Interviewer: The target is a DUF413 domain-containing protein from Alteromonadales: MPLVHGFIFENKFYDDTHFPHGFGKTGDFTIAEAEILTDIGRRLHMLEQEVCTPTNEVEKQFSQMCKEQSEGQTRIELLWQKYRRLTVYKPFHNLNGGRAA

The starting nanobody, numbered sequentially along its chain: QVQLQESGGGLVQAGGSLRLSCAASGRSIDDFEVAWFRQTPGKEREFVAAIEVRTGRTLYADSVKGRLTISRGNAKNTVSLQMNVLKPDDTAVYYCAAILDTDDYYREYWGQGTQVTVSS

Predicted complex (target, then binder):
């Protein structure tokens, strides 16, 4: 299986609840960040949920970060934490400066 | 440090065209993504378009796809937004932003904005 940024490629990742027009069209993510999330976000989610086993040191480090709830140290780890912060904080509202209620 | 200045805004009739420019100084923007946003009073800032300067990859909001084109500008260290078939709903202050996102750090720079007004 080819690796994308050190992670196994799964299916494309989408979040129609928080980003119904895609990750790149809200201004929260660069083109590169949106592409990374789309390509590996499924794998990142699976690793966070512990429904798969890390296969290399990059994945093991990511999984350890999730387990310990520690601050991310890599670009990918920081990107995932940014995504989780944006989706956990305001799950049902416009993320580009909208307020809950 | 990067400083951005937008230009090319103004008053135009519906159906007309404008070309906005985002000029950067302080350093080359080749490693940056440059994006355009727009804002009307009382509303949230809306993403319009983005370009990875080095690669030329682009992304457009669905509301502007086919009418607006983002590209490297003719002048050095510039990015342009060609705006065609303008509608009154395109009236807004347009901002450019330059984003440097590397493995080691993240930096965001914003311009002051340029007014675009589309009369019916």
């Amino acid at each position: 299986m080819p690796l994308v940024h050190g992670f196994i490629f799964e299916n494309k990742f989408y979040d129609d609840t928080h980003f119904p027009h895609g990750f790149g069209k809200t201004g929260d993510f660069t083109i590169a960040e949106a592409e990374i999330l789309t390509d590996i976000g499924r794998r990142l989610h699976m690793l966070e949920q512990e429904v798969c086993t890390p296969t290399n040191e990059v994945e093991k480090q990511f999984s350890q970060m999730c387990k310990e709830q520690s601050e991310g140290q890599t670009r990918i780890e920081l990107l995932w934490q940014k995504y989780r912060r944006l989706t956990v904080y305001k799950p049902f509202h416009n993320l580009n400066g909208g307020r809950a209620a | 440090q990067v400083q951005l200045q937008e230009s090319g805004g103004g008053l135009v009739q519906a159906g007309g065209s404008l070309r906005l420019s985002c000029a950067a100084s302080g350093r080359s923007i080749d490693d940056f993504e440059v994006a355009w946003f727009r804002q009307t009073p009382g509303k949230e800032r809306e993403f319009v378009a983005a370009i990875e300067v080095r690669t030329g990859r682009t992304l457009y909001a669905d509301s502007v796809k086919g009418r607006l084109t983002i590209s490297r500008g003719n002048a050095k260290n510039t990015v342009s937004l060609q705006m065609n078939v303008l509608k009154p709903d395109d009236t807004a202050v347009y901002y450019c932003a330059a984003i440097l996102d590397t493995d080691d750090y993240y930096r965001e720079y914003w311009g002051q904005g340029t007014q675009v007004t589309v009369s019916s």

Designer: The structures and binding effects are all computed rather than measured, so they may be mistaken.

Interviewer: What does D103W in the binder's CDR3 do?

Designer: It makes the design less likely to bind, by the model. The aspartate only grazes target R75, and with tryptophan no reliable pose emerges. A bulky ring may suit that arginine's surroundings less than a small acid does.

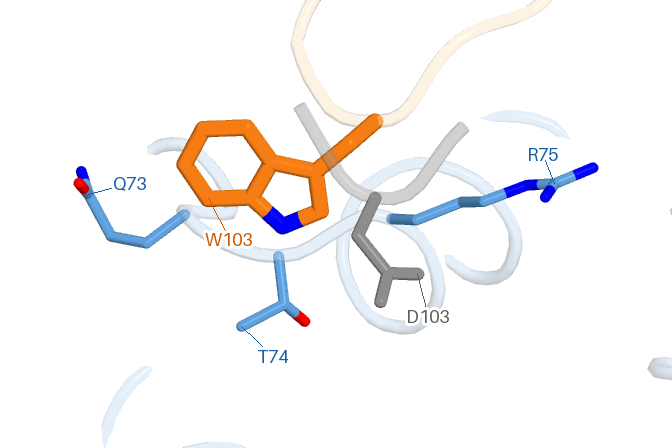
D103W near target Q73, T74 and R75, with the old side chain gray, the new one orange and target residues blue. Throughout, dashed lines are the polar contacts of just the one model drawn; the description keeps to bonds found in a majority of the models.

Interviewer: How about E33I in CDR1, with E52M, R57S and L59Y in CDR2?

Designer: That set is computed to be strongly unfavorable. Binder E33, E52 and L59 originally gather around target I31, with E33 hydrogen-bonding to its backbone, while R57 forms a salt bridge with target E35. The variant has no dependable placement. Losing those polar links could matter, but no single edit can be blamed.

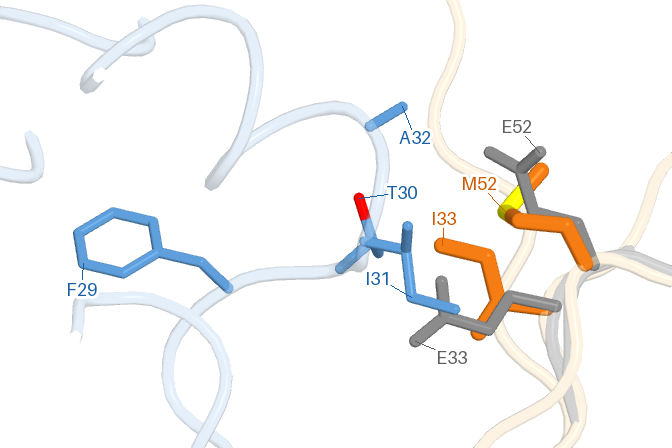
E33I and E52M overlaid on the earlier pose, beside target F29, T30, I31 and A32.

Interviewer: And T58P, in CDR2?

Designer: By the model, binding becomes much less likely. The threonine only brushes target I31, yet the variant finds no convincing pose. Proline restricts the backbone and lacks an amide hydrogen, so it may distort this stretch.

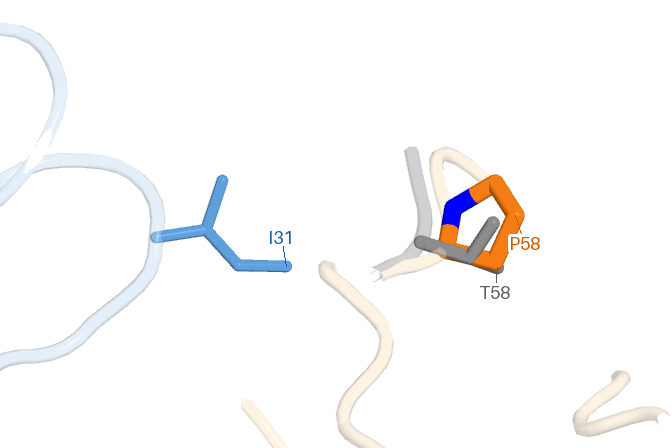
T58P overlaid on the earlier pose, near target I31.

Interviewer: What happens with I51V in CDR2, plus T102S, D103Y and Y106H in CDR3?

Designer: The computed effect is very unfavorable. Binder I51 and D103 lightly touch target I31 and R75 respectively, and the other two have no lasting contact. Such sparse contacts don't explain why the variant's pose is uncertain.

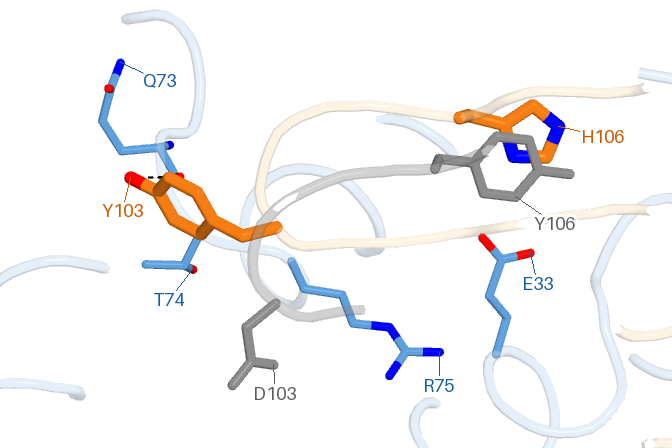
Y106H and D103Y, with target E33, Q73, T74 and R75.

Interviewer: What about L59V alone?

Designer: This design is more likely to bind, by the model, and becomes the best design so far. The shorter valine gives up target G24 but still rests against K25 and I31. Binder D103 also gains a salt bridge with target R75, perhaps through a small change in seating.

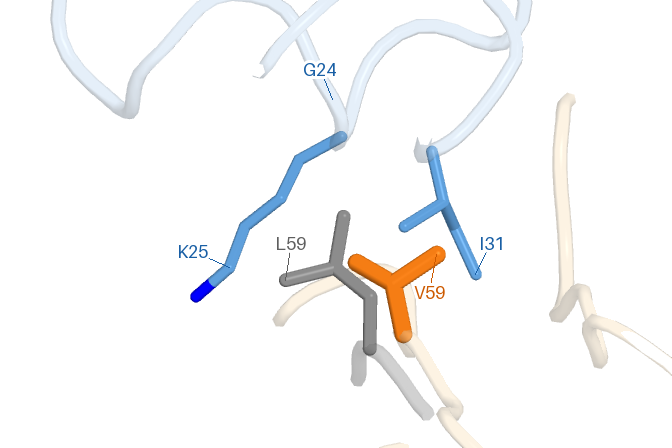
L59V beside target G24, K25 and I31.

Interviewer: With V59 carried forward, how does L100F in CDR3 fare?

Designer: It is computed to be highly unfavorable. The leucine makes no persistent target contact, and with phenylalanine the complex cannot be placed reliably. The contacts offer no reason.

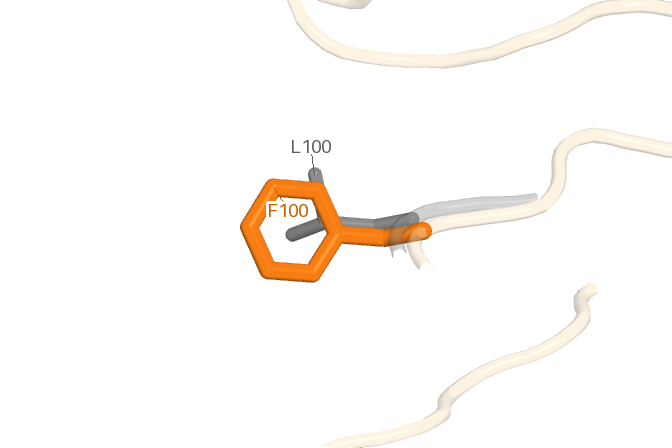
L100F overlaid on the earlier pose, with no target residue near enough to draw.

Interviewer: And E33D on the binder?

Designer: The model makes that design far less likely to bind. The glutamate lies against target T30 and I31 and hydrogen-bonds to the I31 backbone. Aspartate keeps the charge but yields no trustworthy pose, so its shorter reach may be a problem in this setting.

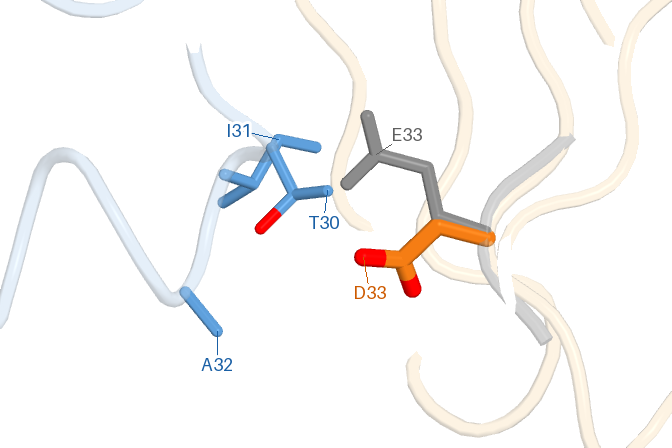
E33D overlaid on the earlier pose, beside target T30, I31 and A32.

Interviewer: What does D101Y in CDR3 give?

Designer: A strongly unfavorable computed result, with no settled pose. Although it sits near the like charge of target E33, the aspartate makes a salt bridge and a backbone hydrogen bond with target R75. Tyrosine removes the repulsion, but losing the salt bridge and adding bulk probably cost more.

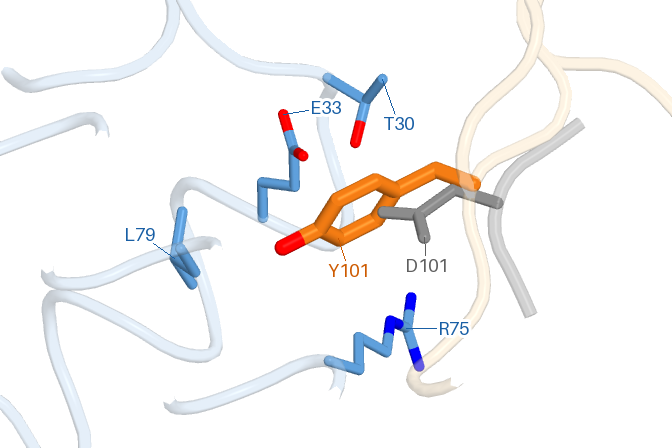
D101Y overlaid on the earlier pose, among target T30, E33, R75 and L79.

Interviewer: Suppose I51H, E52L, R57I and Y106F come together?

Designer: Binding is much less likely, by the model. Binder E52 rests on target I31, R57 pairs with target E35, and I51 and Y106 only skim the surface. The variant's placement is unclear. Isoleucine cannot replace arginine's salt bridge, which is one possible cause among these edits.

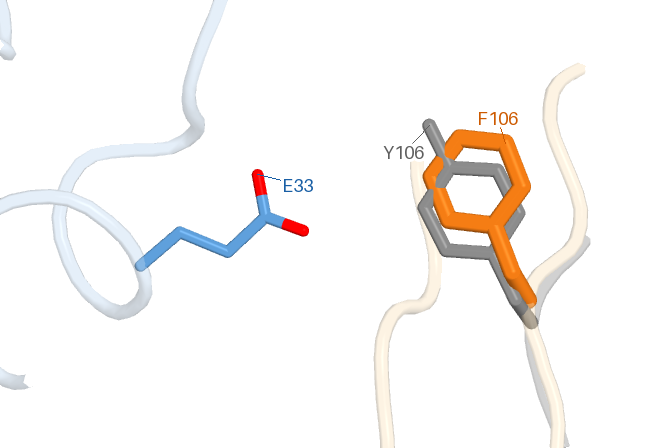
Y106F overlaid on the earlier pose, near target E33.

Interviewer: How does Y105T in CDR3 turn out?

Designer: It is computed to be very unfavorable. The tyrosine has no stable contact with the target, so the contacts leave the loss of a credible pose unexplained.

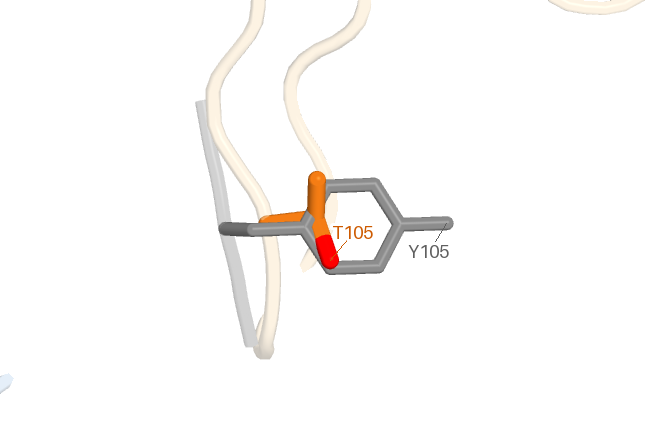
Y105T overlaid on the earlier pose, with no target residue within drawing range.

Interviewer: And E108T, also in CDR3?

Designer: That edit is computed to be favorable, giving the best design so far. Neither side chain holds a steady target contact here. However, binder D101 now hydrogen-bonds to target T30 and lies against target E33, while binder Y106 meets T30. The benefit may be indirect, through how the loop settles.

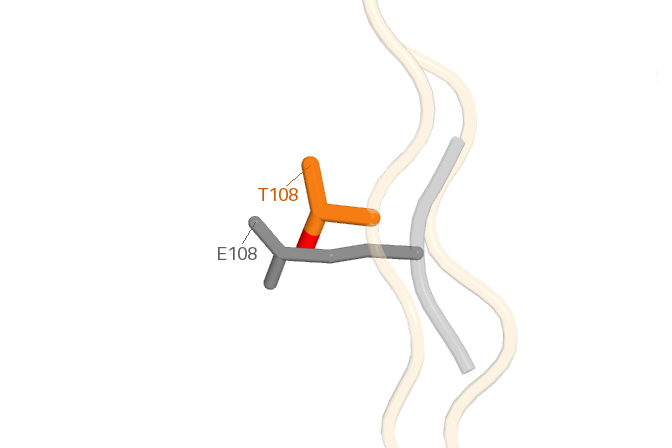
E108T, with no target residue close enough to show.

Interviewer: Keeping T108, what about E33D, V59L, L100F and Y105S together?

Designer: By the model, this design is far more likely to bind, and it is now the best design so far. Binder D33 keeps the contact with target T30 and the bond to the I31 backbone. The restored L59 covers target G24 and K25, F100 grazes target T30 and E33, and S105 makes no steady contact.

In the binder's framework, F37 gains target K25 and T26, while F47 loses T26 and G27 and D62 loses a hydrogen bond to H21. Binder A50 also meets target I31. E33D and L100F were each strongly unfavorable alone, so their effects seem to depend on the surrounding sequence, and the credit belongs to the combination.

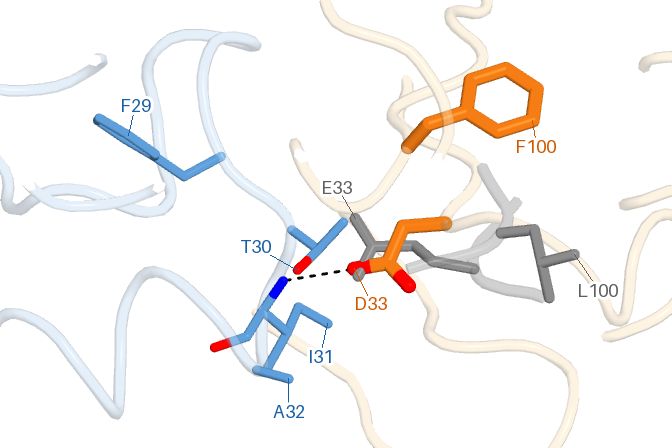
E33D and L100F, with target F29, T30, I31 and A32.

Interviewer: From that design, what does T108S do?

Designer: It is computed to be roughly neutral, so threonine stays. By now binder T108 hydrogen-bonds to the backbone of target G27, and serine does the same, suggesting that the methyl group matters little. Binder Y106 adds a backbone hydrogen bond to target K82, without a clear benefit.

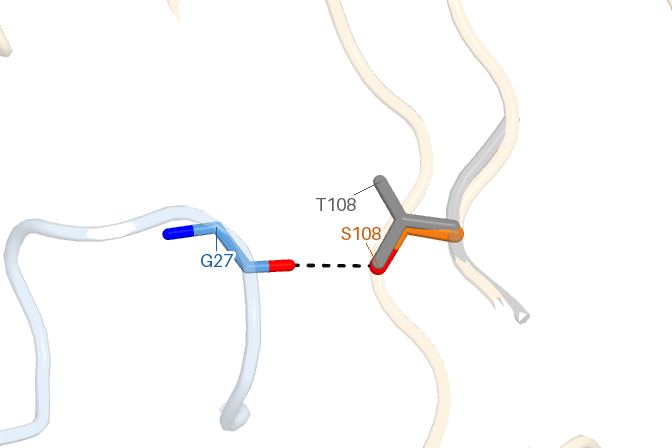
T108S beside target G27.

Interviewer: What comes of R57S, L59Q, I99F and F100L?

Designer: They leave the design much less likely to bind, by the model, and its pose changes. Binder position 57 loses target I31 and the E35 salt bridge. Position 59 leaves target G24 and K25 and just grazes V51, and position 100 loses its light contacts. Binder I99 lay across target G27, F29 and T30, whereas F99 meets H45. Disturbing several supports at once probably dislodges the binder.

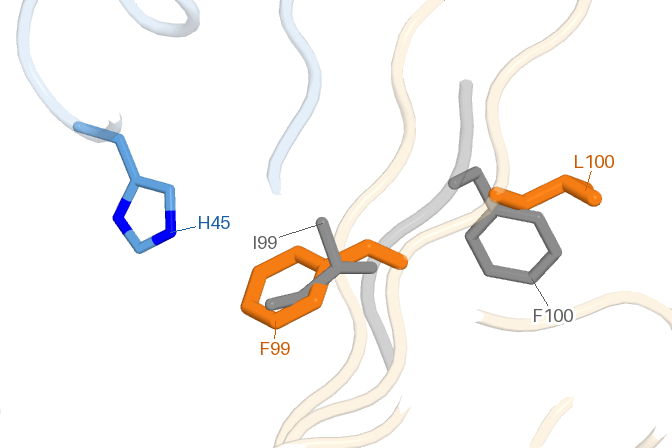
I99F and F100L near target H45, with the old binder overlaid on the new pose.

Interviewer: And D33E, R54G, I99T and R107E?

Designer: The combination is computed to be strongly unfavorable, with a shifted pose. Binder E33 keeps the backbone bond and regains packing against target I31, but the smaller, polar T99 retains only target T30. Positions 54 and 107 have no steady contact either way. Binder F47 and E52 gain contacts, while F37 and R57 lose some. Thinner packing at 99 may contribute, though it isn't isolated.

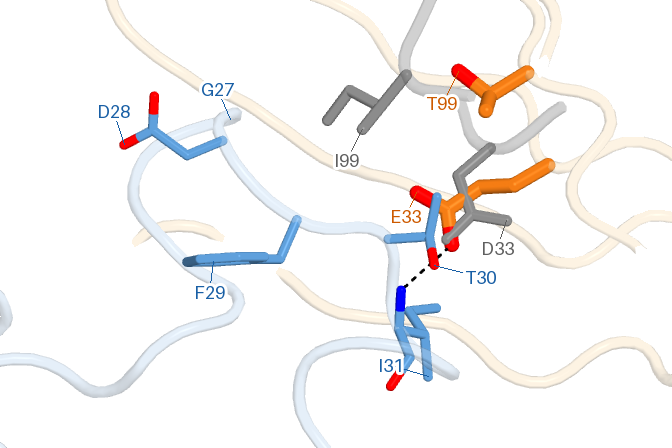
D33E and I99T, with target G27, D28, F29, T30 and I31.

Interviewer: What about T102N?

Designer: Binding is less likely, by the model. In the best design so far, binder T102 hydrogen-bonds to target E33 through both backbone and side chain, and nestles against target L78 and K82. Asparagine keeps only the backbone bond. Hydrogen bonds from binder Y60 to target K25 and from D101 to target T30 also disappear. Threonine's hydroxyl and methyl seem well matched to this partly polar, partly greasy spot.

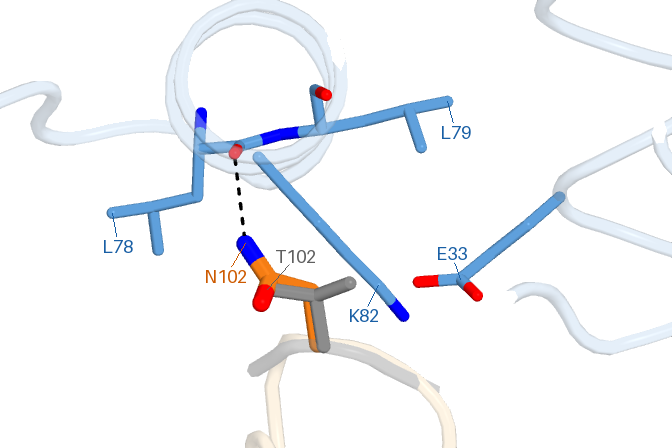
T102N among target E33, L78, L79 and K82.

Interviewer: Which design is best overall?

Designer: The one carrying E33D, L100F, Y105S and E108T, with leucine back at 59. By the model, it is far more likely to bind than the start, and its interface is confidently predicted: QVQLQESGGGLVQAGGSLRLSCAASGRSIDDFDVAWFRQTPGKEREFVAAIEVRTGRTLYADSVKGRLTISRGNAKNTVSLQMNVLKPDDTAVYYCAAIFDTDDSYRTYWGQGTQVTVSS

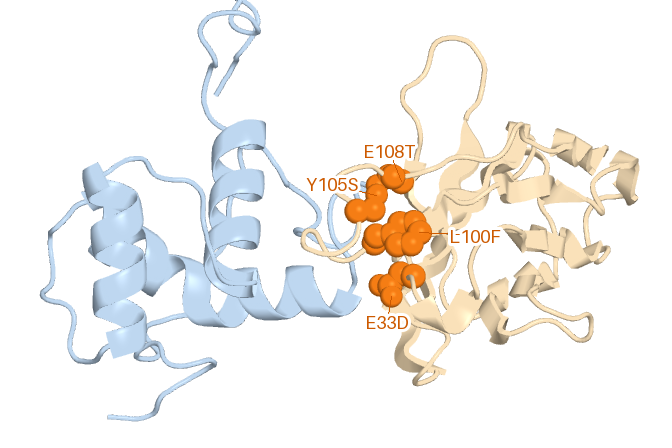
The final complex, with the target pale blue, the binder pale orange and side chains that differ from the start as orange spheres.

Interviewer: So what does this target want from a binder?

Designer: The predictions favor hydrophobic cover along the target's loop from G24 to T30, supplied by binder F37, F47, L59 and I99. They also favor hydrogen bonds to the target's backbone, from an acid at binder 33 to I31 and a small hydroxyl residue at 108 to G27. On the target's helices, they favor binder R57 pairing with E35, D101 pairing with R75, T102 bridging E33, L78 and K82, and Y106 lying against K82 and R85.

They disfavor proline at binder 58, large aromatics at 101 or 103, and asparagine at 102. Combinations replacing R57 or I99 also fare poorly, though neither is changed alone. Binder positions 33, 59, 100 and 105 are best judged together, since an edit predicted to hurt by itself can belong to a favorable combination.